Target, an NADPH-dependent F420 reductase from Alphaproteobacteria: MQLGTTTSAAEAIAALVSGAFVVKAFNTIFAQHYAGDLKLDGQPLQTFVAADDETARDTVKTLAAEAGFEPVDAGPLSTARQLEPLGFLNIQFGYVLGKGTEIAPRWQFSA

Starting binder, a 93-residue minibinder: SLEDYDFFKNKGAIVFEYEDDDRLLILFPPDSNKPIIIVQSFSNFSYELAEDLIDALRRLGYSVDDLSDAKILREDDEGTVYVEVKGRRYRLN

Here is the predicted structure of the unmutated complex.
Amino acid sequence: MQLGTTTSAAEAIAALVSGAFVVKAFNTIFAQHYAGDLKLDGQPLQTFVAADDETARDTVKTLAAEAGFEPVDAGPLSTARQLEPLGFLNIQFGYVLGKGTEIAPRWQFSA
Amino acid sequence: SLEDYDFFKNKGAIVFEYEDDDRLLILFPPDSNKPIIIVQSFSNFSYELAEDLIDALRRLGYSVDDLSDAKILREDDEGTVYVEVKGRRYRLN
């Protein structure tokens, strides 16, 4: 954990909304992808899903899968502290470094 | 964006939109008495924005006792705040 990554916007919202489950998801998907088939190079786009409530996390993972994404379980809501900067990195590549919006982060797991 | 907004709306989500960016999605799972708030935004919410969201959810009866039936719509000549409910968009100022 790096300095300055002890909070997240998702956790702030969770602290303020006592009557709901809070889930972080879909934050690495440029809007242009939703007009297509949600794939790059034949692979479904990944969305990272973090939440403290396991059932809520599973519900959002199921929604993502049914919509055509590959959901990736990212564990507790505190993982939003990493997912939010990952979203910024996606923007850095697409808009600042000129890679365009036909990109997405993909986490490769070995067998 | 408009593609992002329509996509999740067509999945039955309430889309909380700010300045053409989708920020939050709200789901009402049939098997749960609590809604799910999906934080989609790339950036951190300001504290002020989060307080405005909480106030809007409270006006909609978000205490979860009757959220699916509670609909407080404020439309006037001043351009009020909206929240998406069952396919209709609500904009929070």

The site centered on the target's strand from Phe21 to Ala25, which paired with the binder's third strand through backbone hydrogen bonds. The binder's first helix lay against target Tyr34 and Leu63, its second against Leu16, and the loop after its third strand reached Phe88 and Ile91. Every structure and outcome here was computed, not measured.

## Step 1: The third strand and following loop

The mutations were Ile37Val/Phe42Tyr/Ser43Tyr/Phe45Ile. Ile37 had touched target Val17 and Ala20, Phe42 the patch around Asn27 and Ile91, Ser43 Phe88, and Phe45 Ile13. Predicted binding was stronger, and this became the parent sequence.

Tyr42 packed on target Phe30 and Ile91 and hydrogen-bonded to the Ala31 backbone, while Tyr43 covered Glu84, Phe88 and Ile91. Val37 kept only the strand pairing, and Ile45 still met Ile13. The tyrosines plausibly helped by combining broad rings with polar tips, though neither was tested alone.

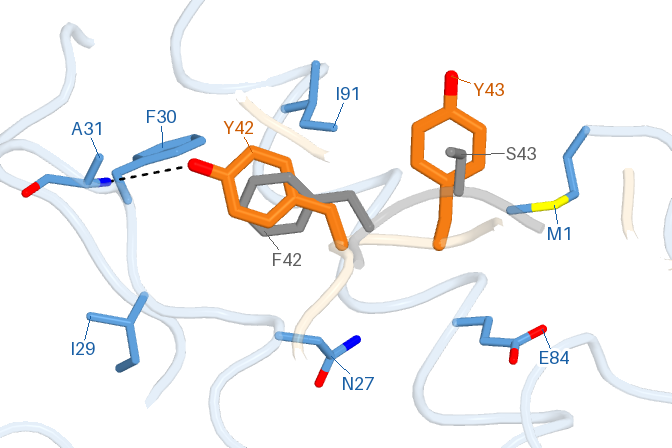
Phe42Tyr/Ser43Tyr near target Phe30, Ala31, Glu84 and Ile91, with old side chains gray, new ones orange and target residues blue. Each close-up shows one of several predicted models, with close polar atoms joined by dashes; the description keeps to bonds found in a majority of the models.

## Step 2: Positions 7 and 38

Phe7Ile/Ile38Phe replaced residues resting on target Ala67 and Phe69, and on Phe26 and Val60, respectively. The modelled interaction got far weaker, and the parent stayed. No reliable pose emerged, so crowding by a ring at 38 is only a guess.

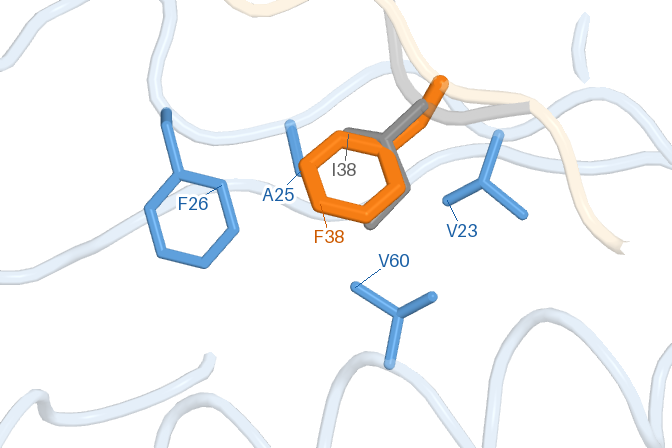
Ile38Phe beside target Val23, Ala25, Phe26 and Val60.

## Step 3: Positions 35 and 85

Before Pro35Ile/Val85Ile, the proline touched target Ala20 and paired with Phe21, and the valine touched Ala15. The pair was predicted to impair binding and was dropped. Ile35 kept both interactions and Ile85 added target Leu16, but binder Lys34 left Ala20. Proline's rigidity may have helped shape the entry into the strand.

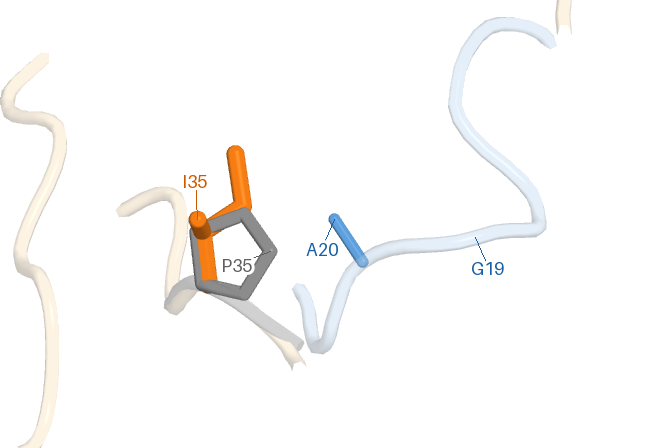
Pro35Ile beside target Gly19 and Ala20.

## Step 4: Two methionines

Phe8Met/Leu27Met changed a ring lying on target Phe26 and Tyr34 and a leucine grazing Leu63. Predicted binding was essentially unchanged, so the parent stayed. Both methionines settled on target Leu63 and binder Tyr5 reached Tyr34, perhaps offsetting the lost aromatic packing.

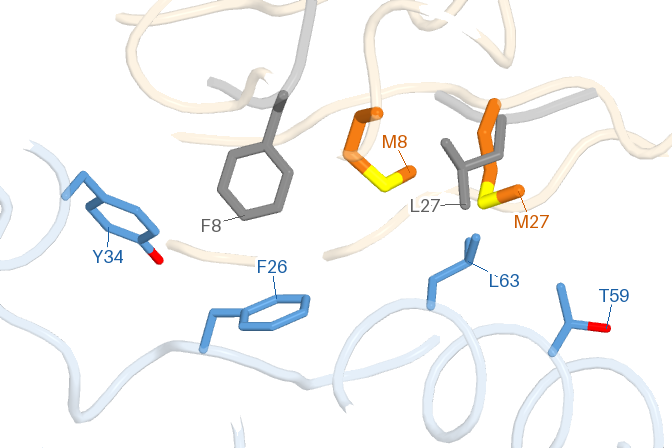
Phe8Met/Leu27Met near target Phe26, Tyr34 and Leu63.

## Step 5: Positions 27, 34, 43 and 67

Next came Leu27Val/Lys34Leu/Tyr43Asn/Leu67Phe. Lys34 had lain along target Gly19 to Phe21, and Tyr43 on Glu84, Phe88 and Ile91; the leucines only brushed the target. The set was predicted to weaken binding and was discarded.

Leu34 retained only target Phe21, Asn43 lost Ile91, and binder Tyr42 let go of Phe30 and Ala31. A ring at 43 may therefore steady its neighbor.

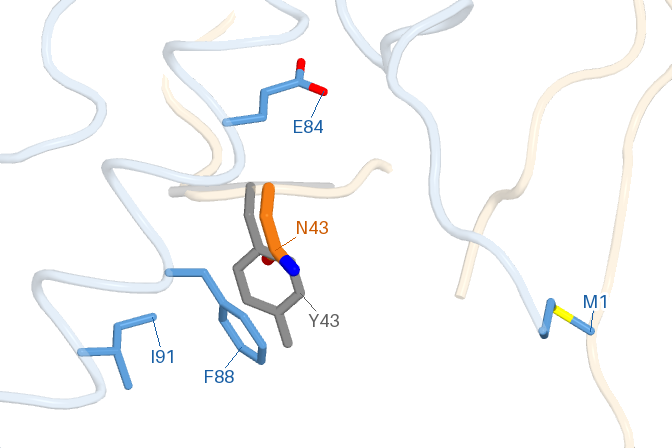
Tyr43Asn near target Glu84, Phe88 and Ile91.

## Step 6: Positions 8, 34, 43 and 66

Phe8Leu/Lys34Gln/Tyr43Lys/Asp66Leu altered three interface residues already described, plus an aspartate hydrogen-bonded to target Ser18. Predicted binding was weaker, and the parent was retained.

Leu8 shifted to target Leu63, Gln34 lost Ala20, and Leu66 traded the hydrogen bond for packing on Leu16. Lys43 hardly reached the target, and binder Tyr42 again lost its hold, possibly because a flexible chain supports it poorly.

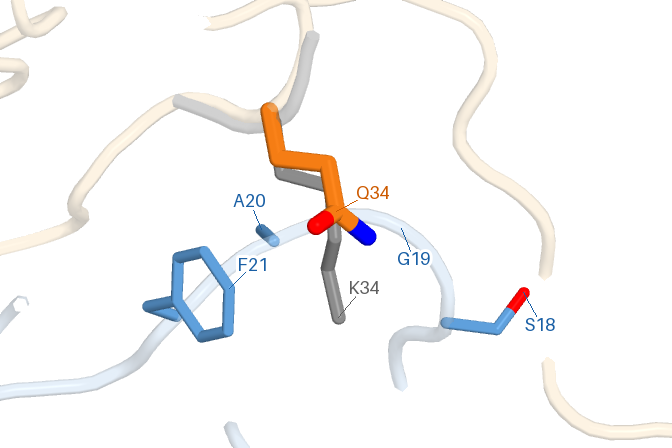
Lys34Gln beside target Gly19, Ala20 and Phe21.

## Step 7: Positions 8, 43, 54 and 72

Phe8Leu/Tyr43Arg/Ile54Leu/Ile72Leu revisited the same two rings, along with Ile54, on target Leu16, and Ile72, which had no lasting contact. The combination was predicted to be harmful and was rejected.

Leu54 still met target Leu16, but Arg43 held only Phe88, and binder Tyr42 lost both hydrogen bonds. This recurring disturbance points to position 43, without isolating it.

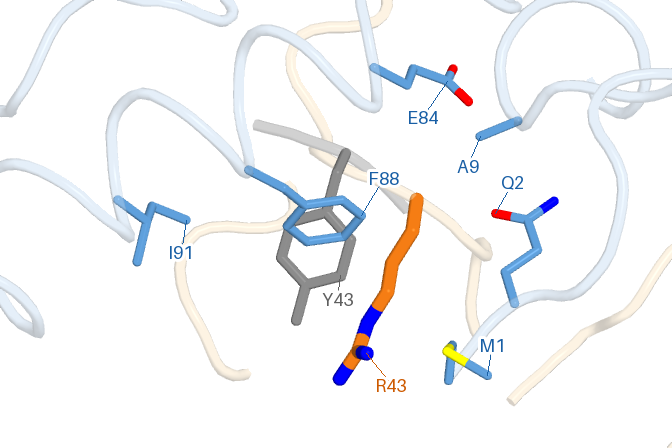
Tyr43Arg near target Glu84, Phe88 and Ile91.

## Step 8: Positions 3, 27, 35 and 42

In Glu3Asp/Leu27Arg/Pro35Ile/Tyr42Phe, the first two residues had skimmed target Tyr34 and Leu63, Pro35 had touched Ala20, and Tyr42 had bonded to Ala31. Predicted binding was much weaker, leaving the parent in place.

Phe42 still packed well but lacked the hydroxyl for that bond, and binder residues 34 to 36 lost packing along target Gly19 to Phe21. Arg27 also put a charge near hydrophobic Leu63. Any of these could have contributed.

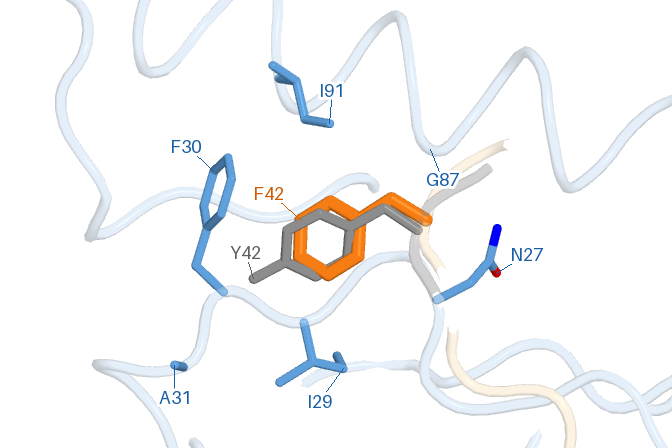
Tyr42Phe near target Asn27, Phe30, Ala31 and Ile91.

## Step 9: Positions 54 and 67

Ile54Lys/Leu67Ile changed residues near target Leu16, the first packed against it and the second in light contact. The pair was predicted to be harmless, and the parent stayed. Both new side chains only grazed Leu16, suggesting that tight packing from position 54 was dispensable.

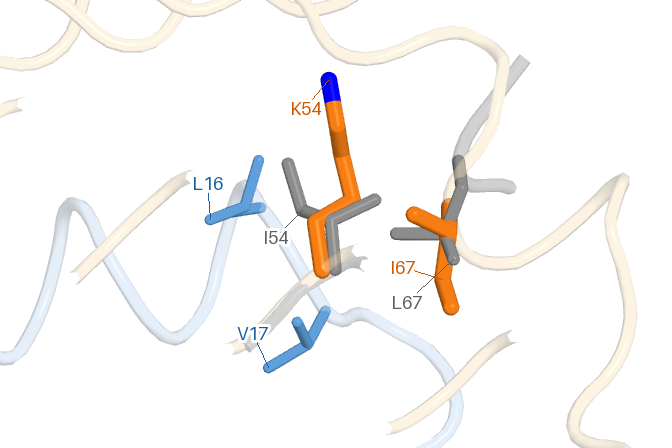
Ile54Lys/Leu67Ile beside target Leu16 and Val17.

## Step 10: Two serines

Pro35Ser/Asp66Ser removed the side chains meeting target Ala20 and Ser18. The modelled interaction got weaker, and neither was kept. Ser35 gained a backbone bond to target Gly19 but stopped packing on Ala20, while Ser66 lost the Ser18 bond. A more flexible loop may also have been costly.

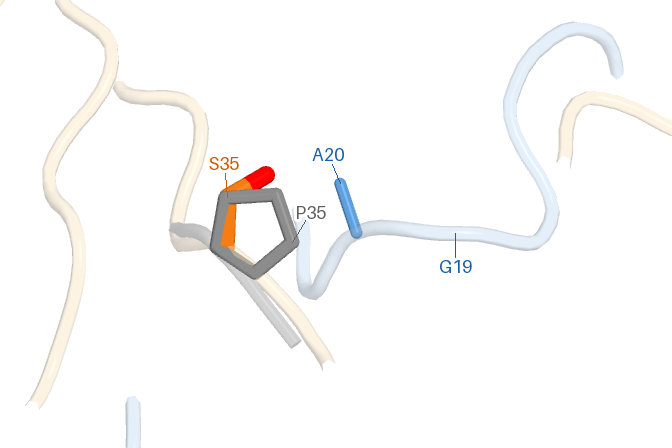
Pro35Ser beside target Gly19 and Ala20.

## Step 11: Positions 36, 37 and 90

Ile36Met/Val37Phe/Tyr90Phe came next. Ile36 had nestled among target Phe21, Val23, Ala56 and Thr59, Val37 had supplied strand pairing, and Tyr90 had touched Ala12 and Ala15. The set was predicted to impair binding severely and was dropped.

Met36 and Phe90 kept those partners and Phe37 added target Val17 and Ala20, yet binder residues 42, 43 and 54 lost contacts. The bulky ring may have wedged the surfaces apart.

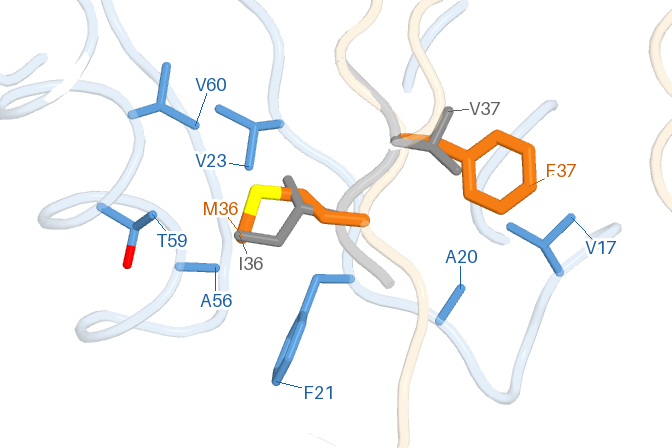
Ile36Met/Val37Phe among target Val17, Ala20, Phe21, Val23 and Thr59.

## Step 12: Positions 3, 4 and 54

Glu3Tyr/Asp4Glu/Ile54Val changed two acidic residues by target Tyr34 and the isoleucine on Leu16. These mutations were predicted to improve binding and entered the parent sequence. Tyr3 and Glu4 made no lasting contact, and Val54 stayed on Leu16, so the contacts do not explain the gain.

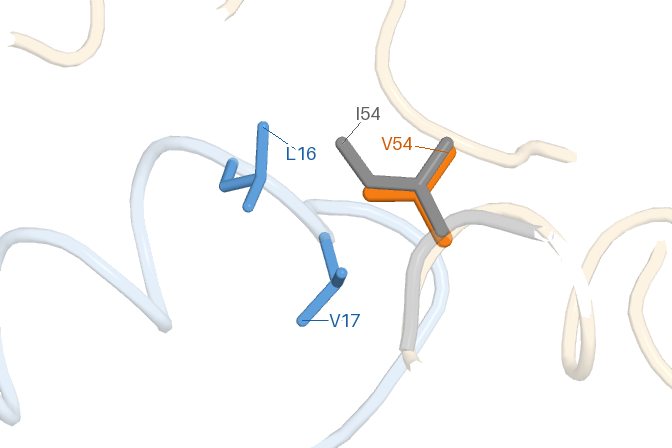
Ile54Val beside target Leu16 and Val17.

## Step 13: Positions 2, 23, 38 and 68

Before Leu2Lys/Arg23Lys/Ile38Phe/Ser68Met, Leu2 touched target Tyr34, Arg23 brushed Ala31, Ile38 packed on Phe26 and Val60, and Ser68 was free. Predicted binding became far weaker, and the parent stayed. As in step 2, no dependable pose was found. The shared Ile38Phe is the likeliest cause, suggesting too little room for a ring.

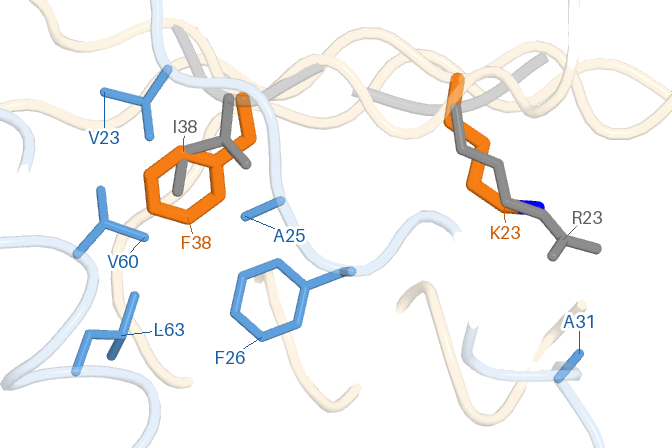
Ile38Phe/Arg23Lys near target Phe26, Ala31 and Val60.

## Step 14: Positions 7, 35, 37 and 92

Phe7Lys/Pro35Tyr/Val37Ile/Leu92Ala involved a ring now on target Leu63, Glu66 and Ala67, two strand-pairing residues, and a leucine skimming Ala9, Ala12 and Ile13. The set was predicted to be very harmful and was discarded.

Lys7 moved to target Tyr34 and Leu38, and Ala92 lost touch. Tyr35 and Ile37 gained packing, but binder Leu53 and Leu57 left target Val17. Extra bulk at 37 may have displaced their helix.

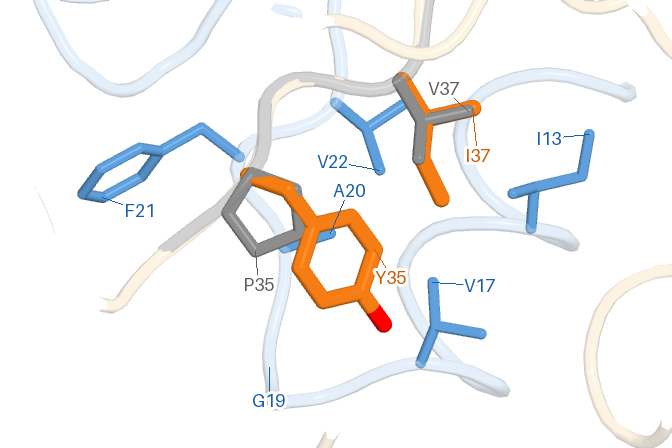
Pro35Tyr/Val37Ile near target Ile13, Val17, Gly19 and Ala20.

## Step 15: Positions 2, 41, 64 and 66

Leu2Phe/Ser41Ile/Val64His/Asp66Glu followed. Leu2 had touched target Tyr34, Ser41 had made a backbone bond to Lys24, Asp66 had grazed Ser18, and Val64 had no stable partner. The modelled interaction got weaker, so the parent stayed.

Of the new residues, only Ile41 engaged the target, keeping its bond. Binder Tyr42 lost target Phe30 and Ala31, perhaps because its branched neighbor distorted the loop.

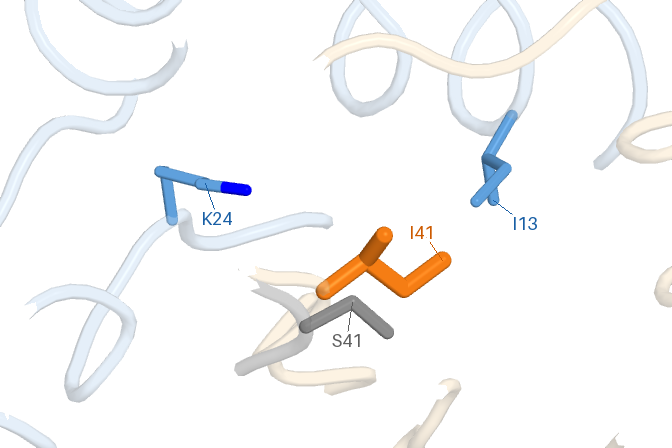
Ser41Ile beside target Ile13 and Lys24.

## Step 16: Positions 65 and 67

Asp65Ser/Leu67Asp changed two loop residues without persistent target contacts. The pair was predicted to strengthen binding and was kept.

Ser65 only brushed the target and Asp67 stayed clear, but binder Val64 gained backbone hydrogen bonds to target Ser18 and Gly19. The mutations probably acted by repositioning the loop.

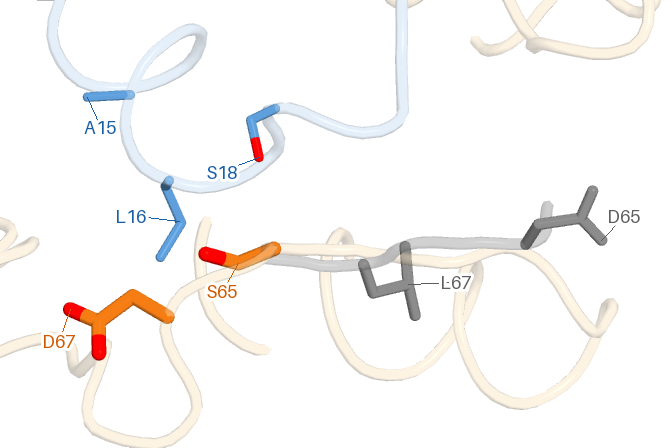
Asp65Ser/Leu67Asp near target Ala15, Leu16 and Ser18, with the old binder laid onto the new pose.

## What the target wants

The best design combined steps 1, 12 and 16, with a confidently modelled interface and far stronger predicted binding than the start.

Final sequence: SLYEYDFFKNKGAIVFEYEDDDRLLILFPPDSNKPIVIVQSYYNISYELAEDLVDALRRLGYSVSDDSDAKILREDDEGTVYVEVKGRRYRLN

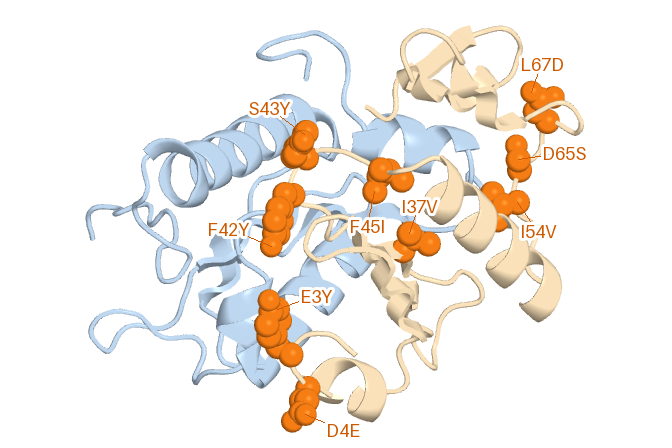
The final complex, with the target pale blue, the binder pale orange and side chains differing from the start as orange spheres.

The predictions favor a binder strand paired with target Phe21 to Ala25, entered through Pro35 and carrying compact, branched hydrophobic residues: Ile36, Val37, Ile38 and Val39. In the next loop they favor Ser41, then tyrosines at 42 and 43 to reach the target's Ala31 backbone and cover Phe30, Phe88 and Ile91. On the flanks, they favor hydrophobic packing from binder Phe7 near target Leu63, and Ser65 and Asp67 in a loop whose backbone bonds to Ser18 and Gly19. Binder positions 8 and 54 appeared more tolerant.

The changes to avoid are rings at 37 or 38, replacing Pro35, and nonaromatic polar residues at 43, although each was tried only alongside other mutations.